# Designing a minibinder against a phage tail fiber

The starting design is a 71-residue helical minibinder that rests on its target, a phage tail fiber from Enterobacteriaceae, mainly through helices 3 and 4 and the loop between them.

Target sequence: MMHLKNIVAGNPKTPDQYQLTKKFGVVWLYDEDGKNWYEEQKNFAADTLKVAYDKSNIIVAINKDASKINPEGRSVVELPDITANRRADVSGRWMYYGEREQIIRRFIHRKNCASK

Starting binder: MKDLEEVEKLKKEVPTGDEKETRKKIEKFLERMAKRYPGKKEEFELLLSIAKRSTKYMPIILLIIERLLKQ

Predicted starting complex, target first:
Amino acid sequence: MMHLKNIVAGNPKTPDQYQLTKKFGVVWLYDEDGKNWYEEQKNFAADTLKVAYDKSNIIVAINKDASKINPEGRSVVELPDITANRRADVSGRWMYYGEREQIIRRFIHRKNCASK
Amino acid sequence: MKDLEEVEKLKKEVPTGDEKETRKKIEKFLERMAKRYPGKKEEFELLLSIAKRSTKYMPIILLIIERLLKQ
Repeated sequence: MMHLKNIVAGNPKTPDQYQLTKKFGVVWLYDEDGKNWYEEQKNFAADTLKVAYDKSNIIVAINKDASKINPEGRSVVELPDITANRRADVSGRWMYYGEREQIIRRFIHRKNCASK
Repeated sequence: MKDLEEVEKLKKEVPTGDEKETRKKIEKFLERMAKRYPGKKEEFELLLSIAKRSTKYMPIILLIIERLLKQ
């Protein structure tokens, strides 16, 4: 399953990429391994969920069509289209938990337990 | 619009179909769009030249086609 981490804007790297930027204003997007977001879209399965999450692991986009996700400043992971994953939304209450490759519901303590 | 519907079909074929057959379909589509929309002929012909060189640009090419058709 596909997982592109920490996607950021970068410069075009080939003459064709330069042409697409010059003529159409394409902003090239690369994950932390240098994988090109647009080139990697062919490797997503058509029937999976594509889930974008931010640096706090909060889910900010979910779609079966990866081309409809804005990945900049985010990570995108491919997950099975099953009930456990479809229950998530973009309310800010859902997170991607990478250690188990799972979507989890964010819980809120009565007191904030964040570092003081 | 029937042209936008064909873009959606091609988008779904990119991850599931044969790459070379899908590229040829995109090339033929771009040839038709260059003829149908002469005011955007240069744009569609540039995309065609890039599509002929590699299959790796098919996703971004389809996104650009979609944008051009919505203008």

Binder residues L47, I64 and L68 gather around target F24, while binder I50, Y57, I60 and L63 cover target L20, V26, W28 and Y38. Among the polar contacts, binder E42 and R53 form salt bridges with target K23 and D16, respectively, and binder K11 in helix 1 hydrogen-bonds to target S67.

All structures and effects on binding described here are computed predictions, not laboratory measurements. Each variant is built on and compared with the reference, the best design up to that point.

## 1. E42→D and L68→V

Together, E42→D and L68→V are predicted to leave binding about the same. Both side chains become shorter: D42 loses the salt bridge to target K23, and V68 only grazes target F24, where leucine made firm contact. Neither interaction appears essential, and the starting design remains the reference.

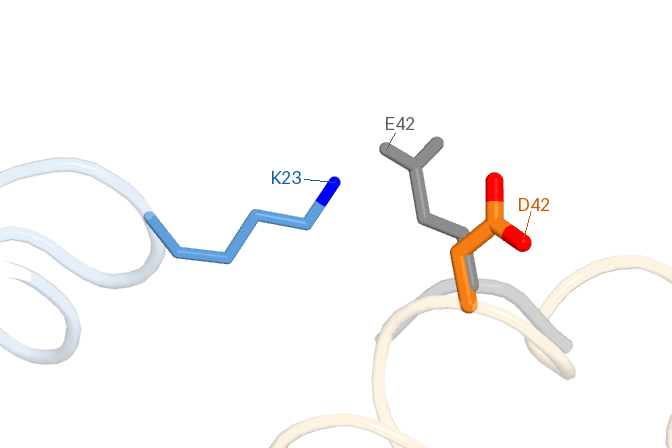
E42→D beside target K23, with the old side chain in gray, the new one in orange and the target in blue. These views use one predicted model apiece and draw its polar contacts as dashes; only those that persist from model to model count as bonds in the text.

## 2. I50→V

I50→V has little predicted effect on binding and is not kept. Although one carbon smaller, valine still lies against target D16 and L20 from helix 3. Binder I60 also gains contact with target W28, so small adjustments may offset the lost volume.

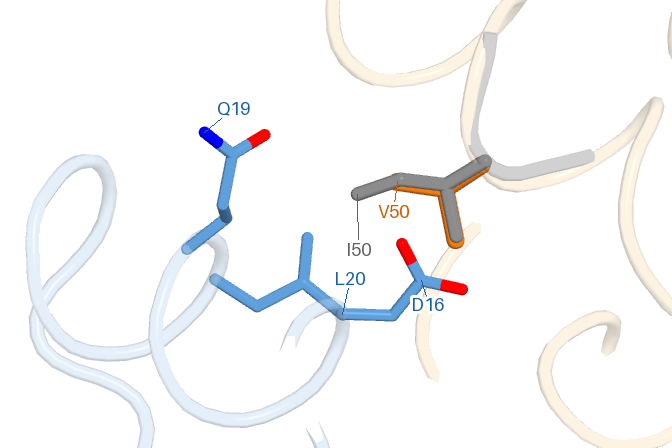
I50→V with target D16, Q19 and L20.

## 3. I64→Y

I64→Y is predicted to impair binding, so isoleucine stays. Tyrosine meets the same target residues, F24 and V26, and binder K11 even gains a salt bridge to target D65. The contacts do not explain the decline, though a large ring with a polar hydroxyl may fit this nonpolar patch poorly.

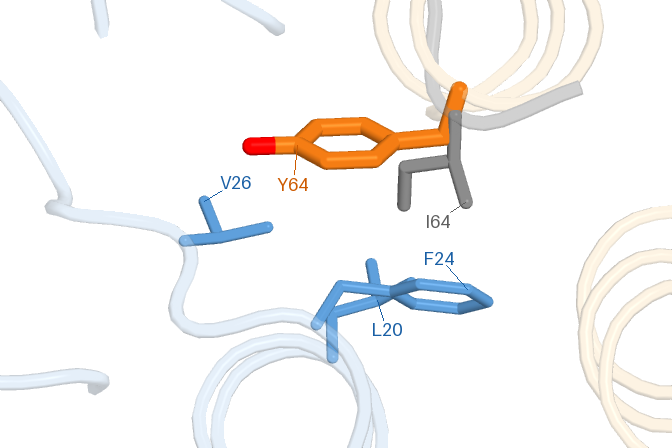
I64→Y facing target L20, F24 and V26.

## 4. I64→V

With I64→V, the predicted stability of the complex is essentially unchanged, and the reference stands. Valine keeps contact with target F24 but no longer reaches V26, while binder L46 and I60 pick up target F24 and W28, respectively. A slightly smaller branched side chain seems adequate at this helix 4 position.

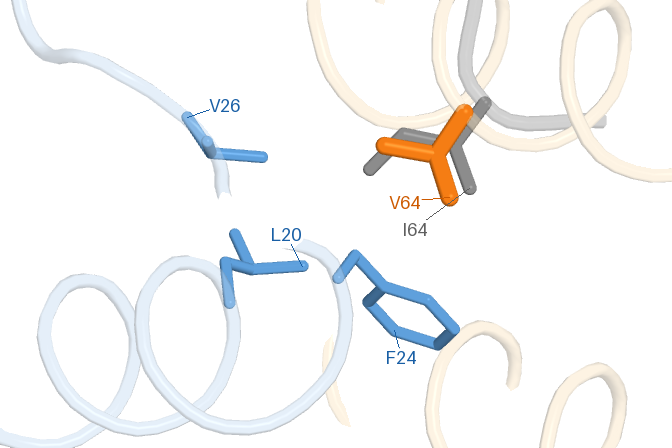
I64→V next to target L20, F24 and V26.

## 5. R53→Y

R53→Y is predicted to destabilize the complex and is dropped. Arginine in helix 3 pairs with the carboxylate of target D16, whereas the uncharged tyrosine finds no lasting partner. Losing that salt bridge is the likely cost.

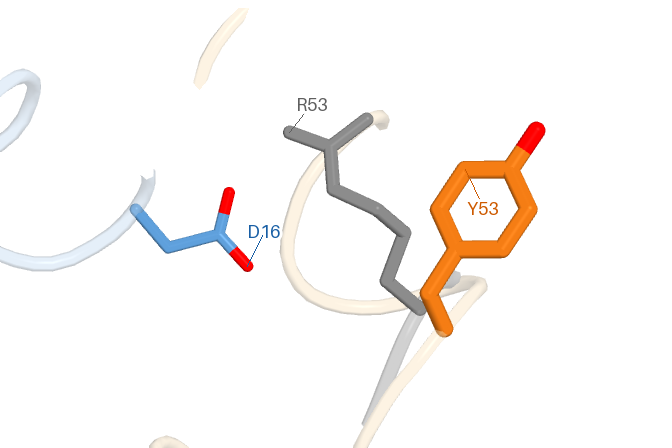
R53→Y near target D16.

## 6. L47→R

L47→R is predicted to impair binding severely. Leucine sits against the ring of target F24, but the arginine variant cannot be placed reliably on the target, so its contacts are unknown. A charge in this hydrophobic cluster would plausibly be costly to bury. The reference keeps L47.

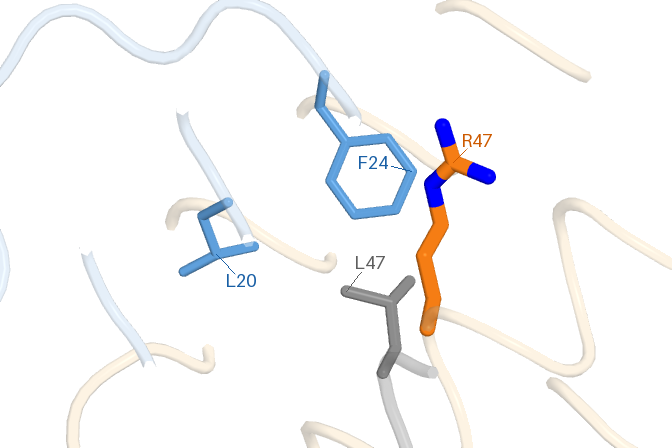
L47→R with target L20 and F24.

## 7. E42→D

On its own, E42→D is predicted to be neutral for binding. Aspartate, one methylene shorter than glutamate, makes no persistent contact with target K23. As in variant 1, this salt bridge looks dispensable, unlike the one to target D16. The mutation is not carried forward.

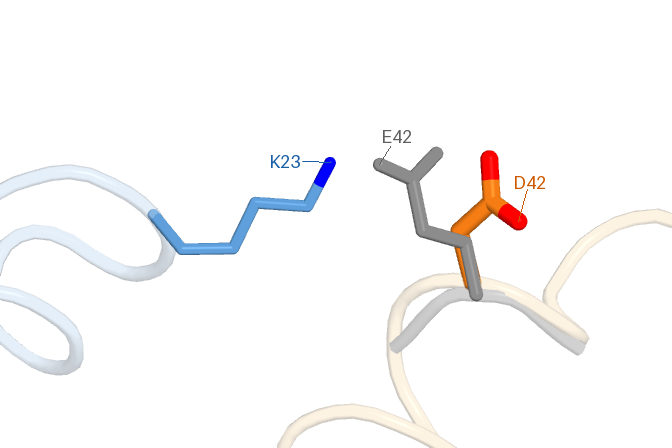
E42→D opposite target K23.

## 8. P59→M

P59→M is predicted to improve binding. Proline in helix 4 touches only target Q41, while methionine spans Q41 and S67. Elsewhere, binder P15 comes against target K42 and binder I60 against target W28. The long, flexible, nonpolar side chain probably fills space that proline leaves open. This variant becomes the reference.

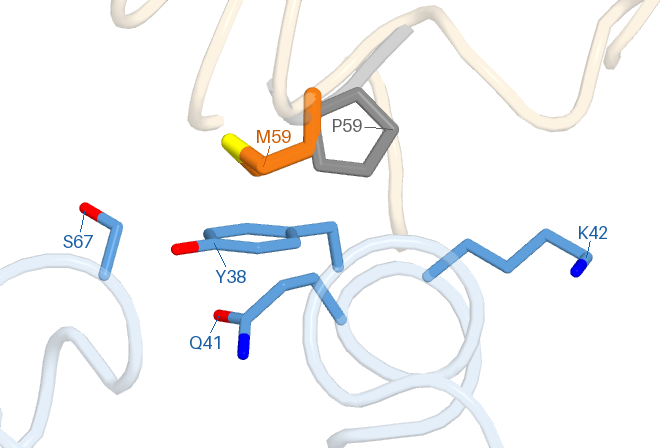
P59→M among target Y38, Q41, K42 and S67.

## 9. I64→A

I64→A is predicted to destabilize the complex greatly and is discarded. Alanine still touches target F24 but loses V26. Helix 1 loosens too, as binder K11 and V14 part from target S67 and K42. Since valine also loses target V26 without a penalty, the likelier problem is that a lone methyl group leaves too little bulk to support the interface.

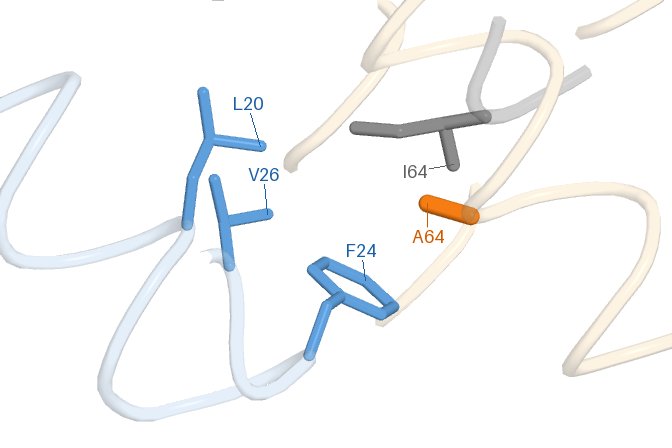
I64→A beside target L20, F24 and V26.

## 10. M59→N

M59→N is predicted to impair binding. Asparagine keeps the contact with target Q41 and adds a hydrogen bond to the backbone of target Y38, but gives up S67. Binder Y57 gains hydrogen bonds to target Q17 and E39, while binder K11, P15 and Y57 lose target S67, K42 and D16, respectively. The new polar contacts apparently do not repay those losses, and M59 stays.

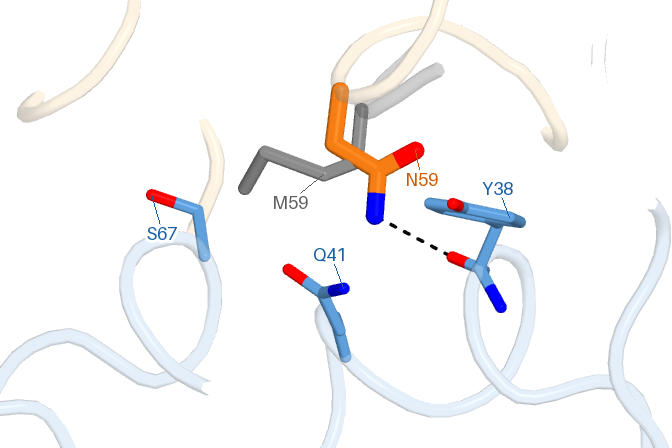
M59→N with target Y38, Q41 and S67.

## 11. I50→L and M59→L

Combining I50→L with M59→L is predicted to impair binding sharply, and neither is kept. Binder L50 retains target D16 and L20, while L59 holds target Q41 but falls short of S67. Binder V14 and L68 also come away from target K42 and F24. Altered side-chain branching may shift how the binder sits, but the effect cannot be assigned to either mutation alone.

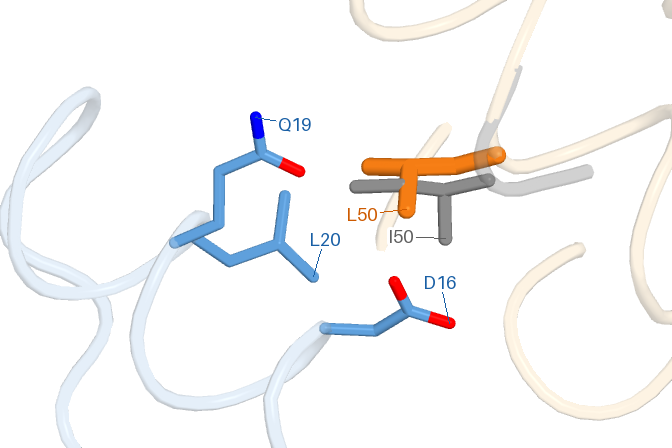
I50→L near target D16, Q19 and L20.

## 12. L46→T

Predicted binding stays about level with L46→T. Leucine lies along target K23, whereas threonine meets target Q19 and F24. Binder E42 replaces E43 in packing against target K23, and binder L68 loses target F24. This stretch of helix 3 seems able to trade contacts at little cost. The reference is unchanged.

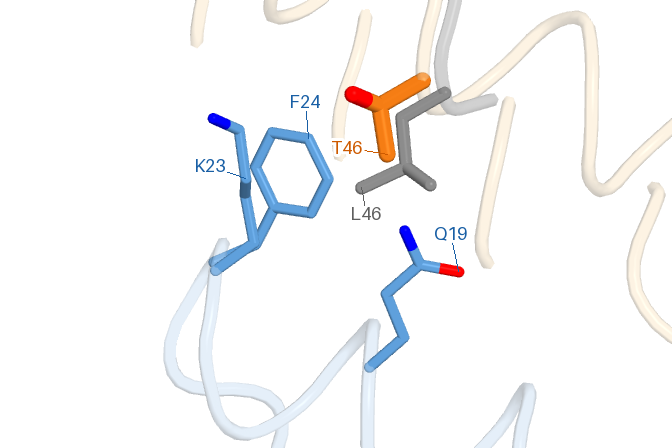
L46→T among target Q19, K23 and F24.

## 13. I64→W

I64→W is predicted to destabilize the complex strongly and is set aside. Tryptophan still contacts target F24 and V26, and binder E43 gains a salt bridge to target K23, but binder R67 loses its hydrogen bond to the backbone of target F24. Together with the tyrosine result, this suggests that large rings keep helix 4 from seating well.

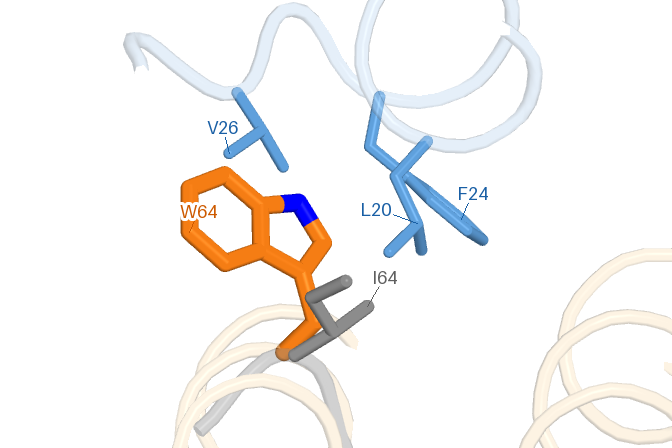
I64→W facing target L20, F24 and V26.

## 14. K11→E

The charge reversal K11→E is predicted to impair binding by a wide margin. Lysine donates a hydrogen bond to target S67, while glutamate holds no stable contact, and binder E8 no longer lies near target D65. Another negative charge may push helix 1 away from that acidic residue. K11 is retained.

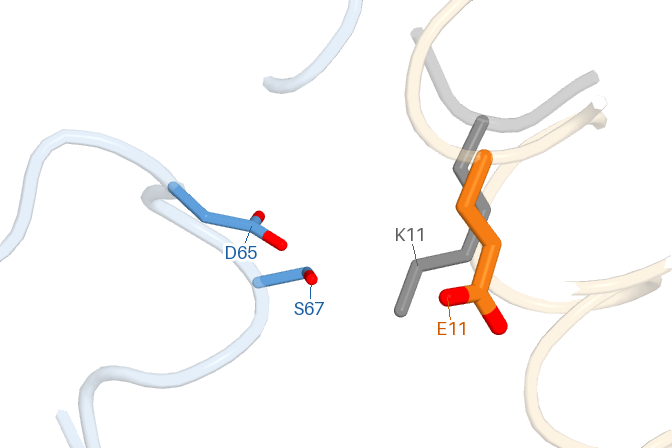
K11→E with target D65 and S67.

## 15. M59→K

M59→K is predicted to destabilize the complex, so methionine stays. Lysine reaches target Q41 and S67, as methionine does, and adds a salt bridge to target D65. The surrounding contacts, however, rearrange just as with asparagine, including loss of the hydrogen bond from binder K11 to target S67. A polar side chain here may disturb its neighbors more than its own new bond is worth.

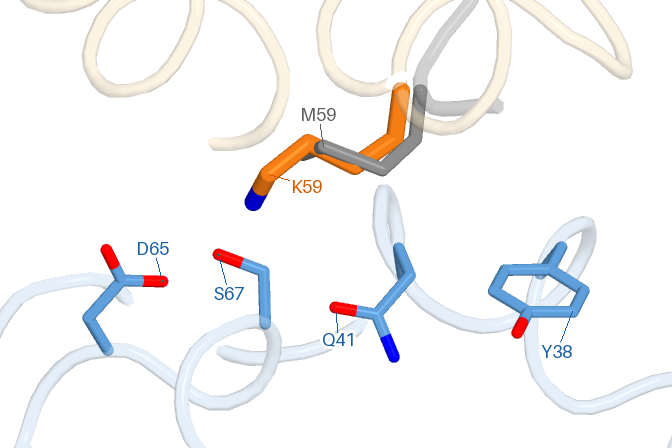
M59→K beside target Y38, Q41, D65 and S67.

## 16. K56→Y and I64→Y

The pair K56→Y and I64→Y is predicted to impair binding severely and is not adopted. In the loop, lysine's packing against target E39 gives way to glancing contacts with target Y38, E39 and K42. Binder Y64 still meets target F24 and V26, but binder V14 and P15 lose target K42, and binder L63 loses target Y38. Variant 3 suggests that I64→Y contributes, while K56→Y has no separate test.

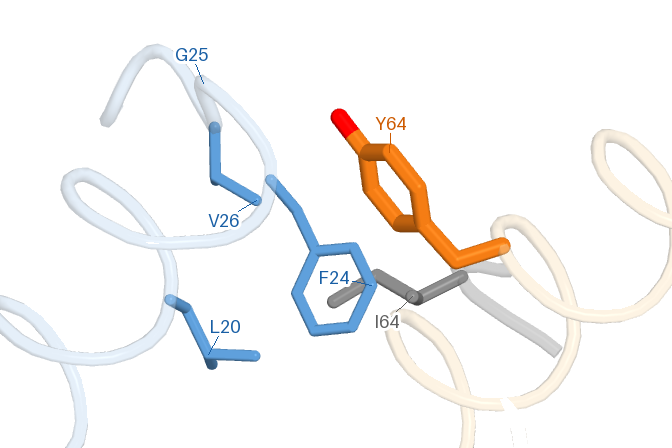
I64→Y with target L20, F24, G25 and V26.

## 17. P15→I and L63→I

P15→I together with L63→I is predicted to stabilize the complex, and both enter the reference. In helix 1, proline's contact with target K42 is replaced by light touches across target Q41, K42, F44, A45 and A46. In helix 4, I63 keeps target Y38 and adds S67. Broader coverage may explain the gain, though the two contributions cannot be separated.

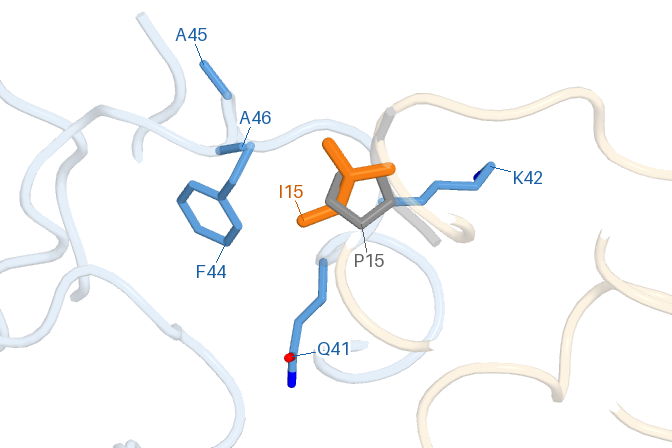
P15→I near target Q41, K42, F44, A45 and A46.

## The final design

The best design carries P15→I, P59→M and L63→I, which together are predicted to improve binding greatly over the start.

Final binder: MKDLEEVEKLKKEVITGDEKETRKKIEKFLERMAKRYPGKKEEFELLLSIAKRSTKYMMIILIIIERLLKQ

Its confidently modelled interface preserves the cluster around target F24 and adds salt bridges from binder K11 to target D65 and from binder E8 and E66 to target K68. Binder M59 now rests on target Q41 alone, with binder I63 covering target S67.

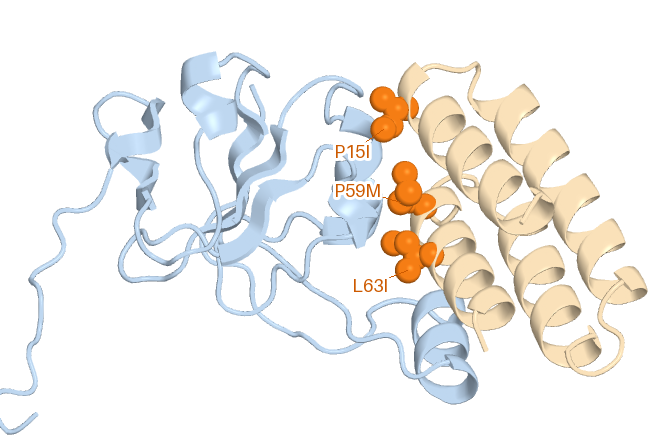
The final complex, with the target in pale blue, the binder in pale orange and side chains that differ from the start as orange spheres.

## What this target wants from a binder

The predictions favor medium-sized aliphatic side chains against target F24 and V26: leucine at binder position 47 and isoleucine or valine at 64. Arginine at 47 is best avoided, as are alanine and large aromatics at 64. Isoleucine or valine at 50 suits target L20. Binder Y57 and I60 cover the area around target W28, though neither is varied here.

Toward target Q41 and S67, the favored binder residues are methionine at 59, ahead of proline, asparagine or lysine, and the isoleucine pair at 15 and 63. Leucines at both 50 and 59 fare poorly, so even conservative changes need checking.

Charges are favored selectively. Binder K11 and R53, facing target D65 and D16, are best kept positive, whereas binder positions 42, 46 and 68 tolerate the smaller residues tried. Overall, the predictions favor a close nonpolar fit with these two positive charges, and an added hydrogen bond or salt bridge is no guarantee of a better design.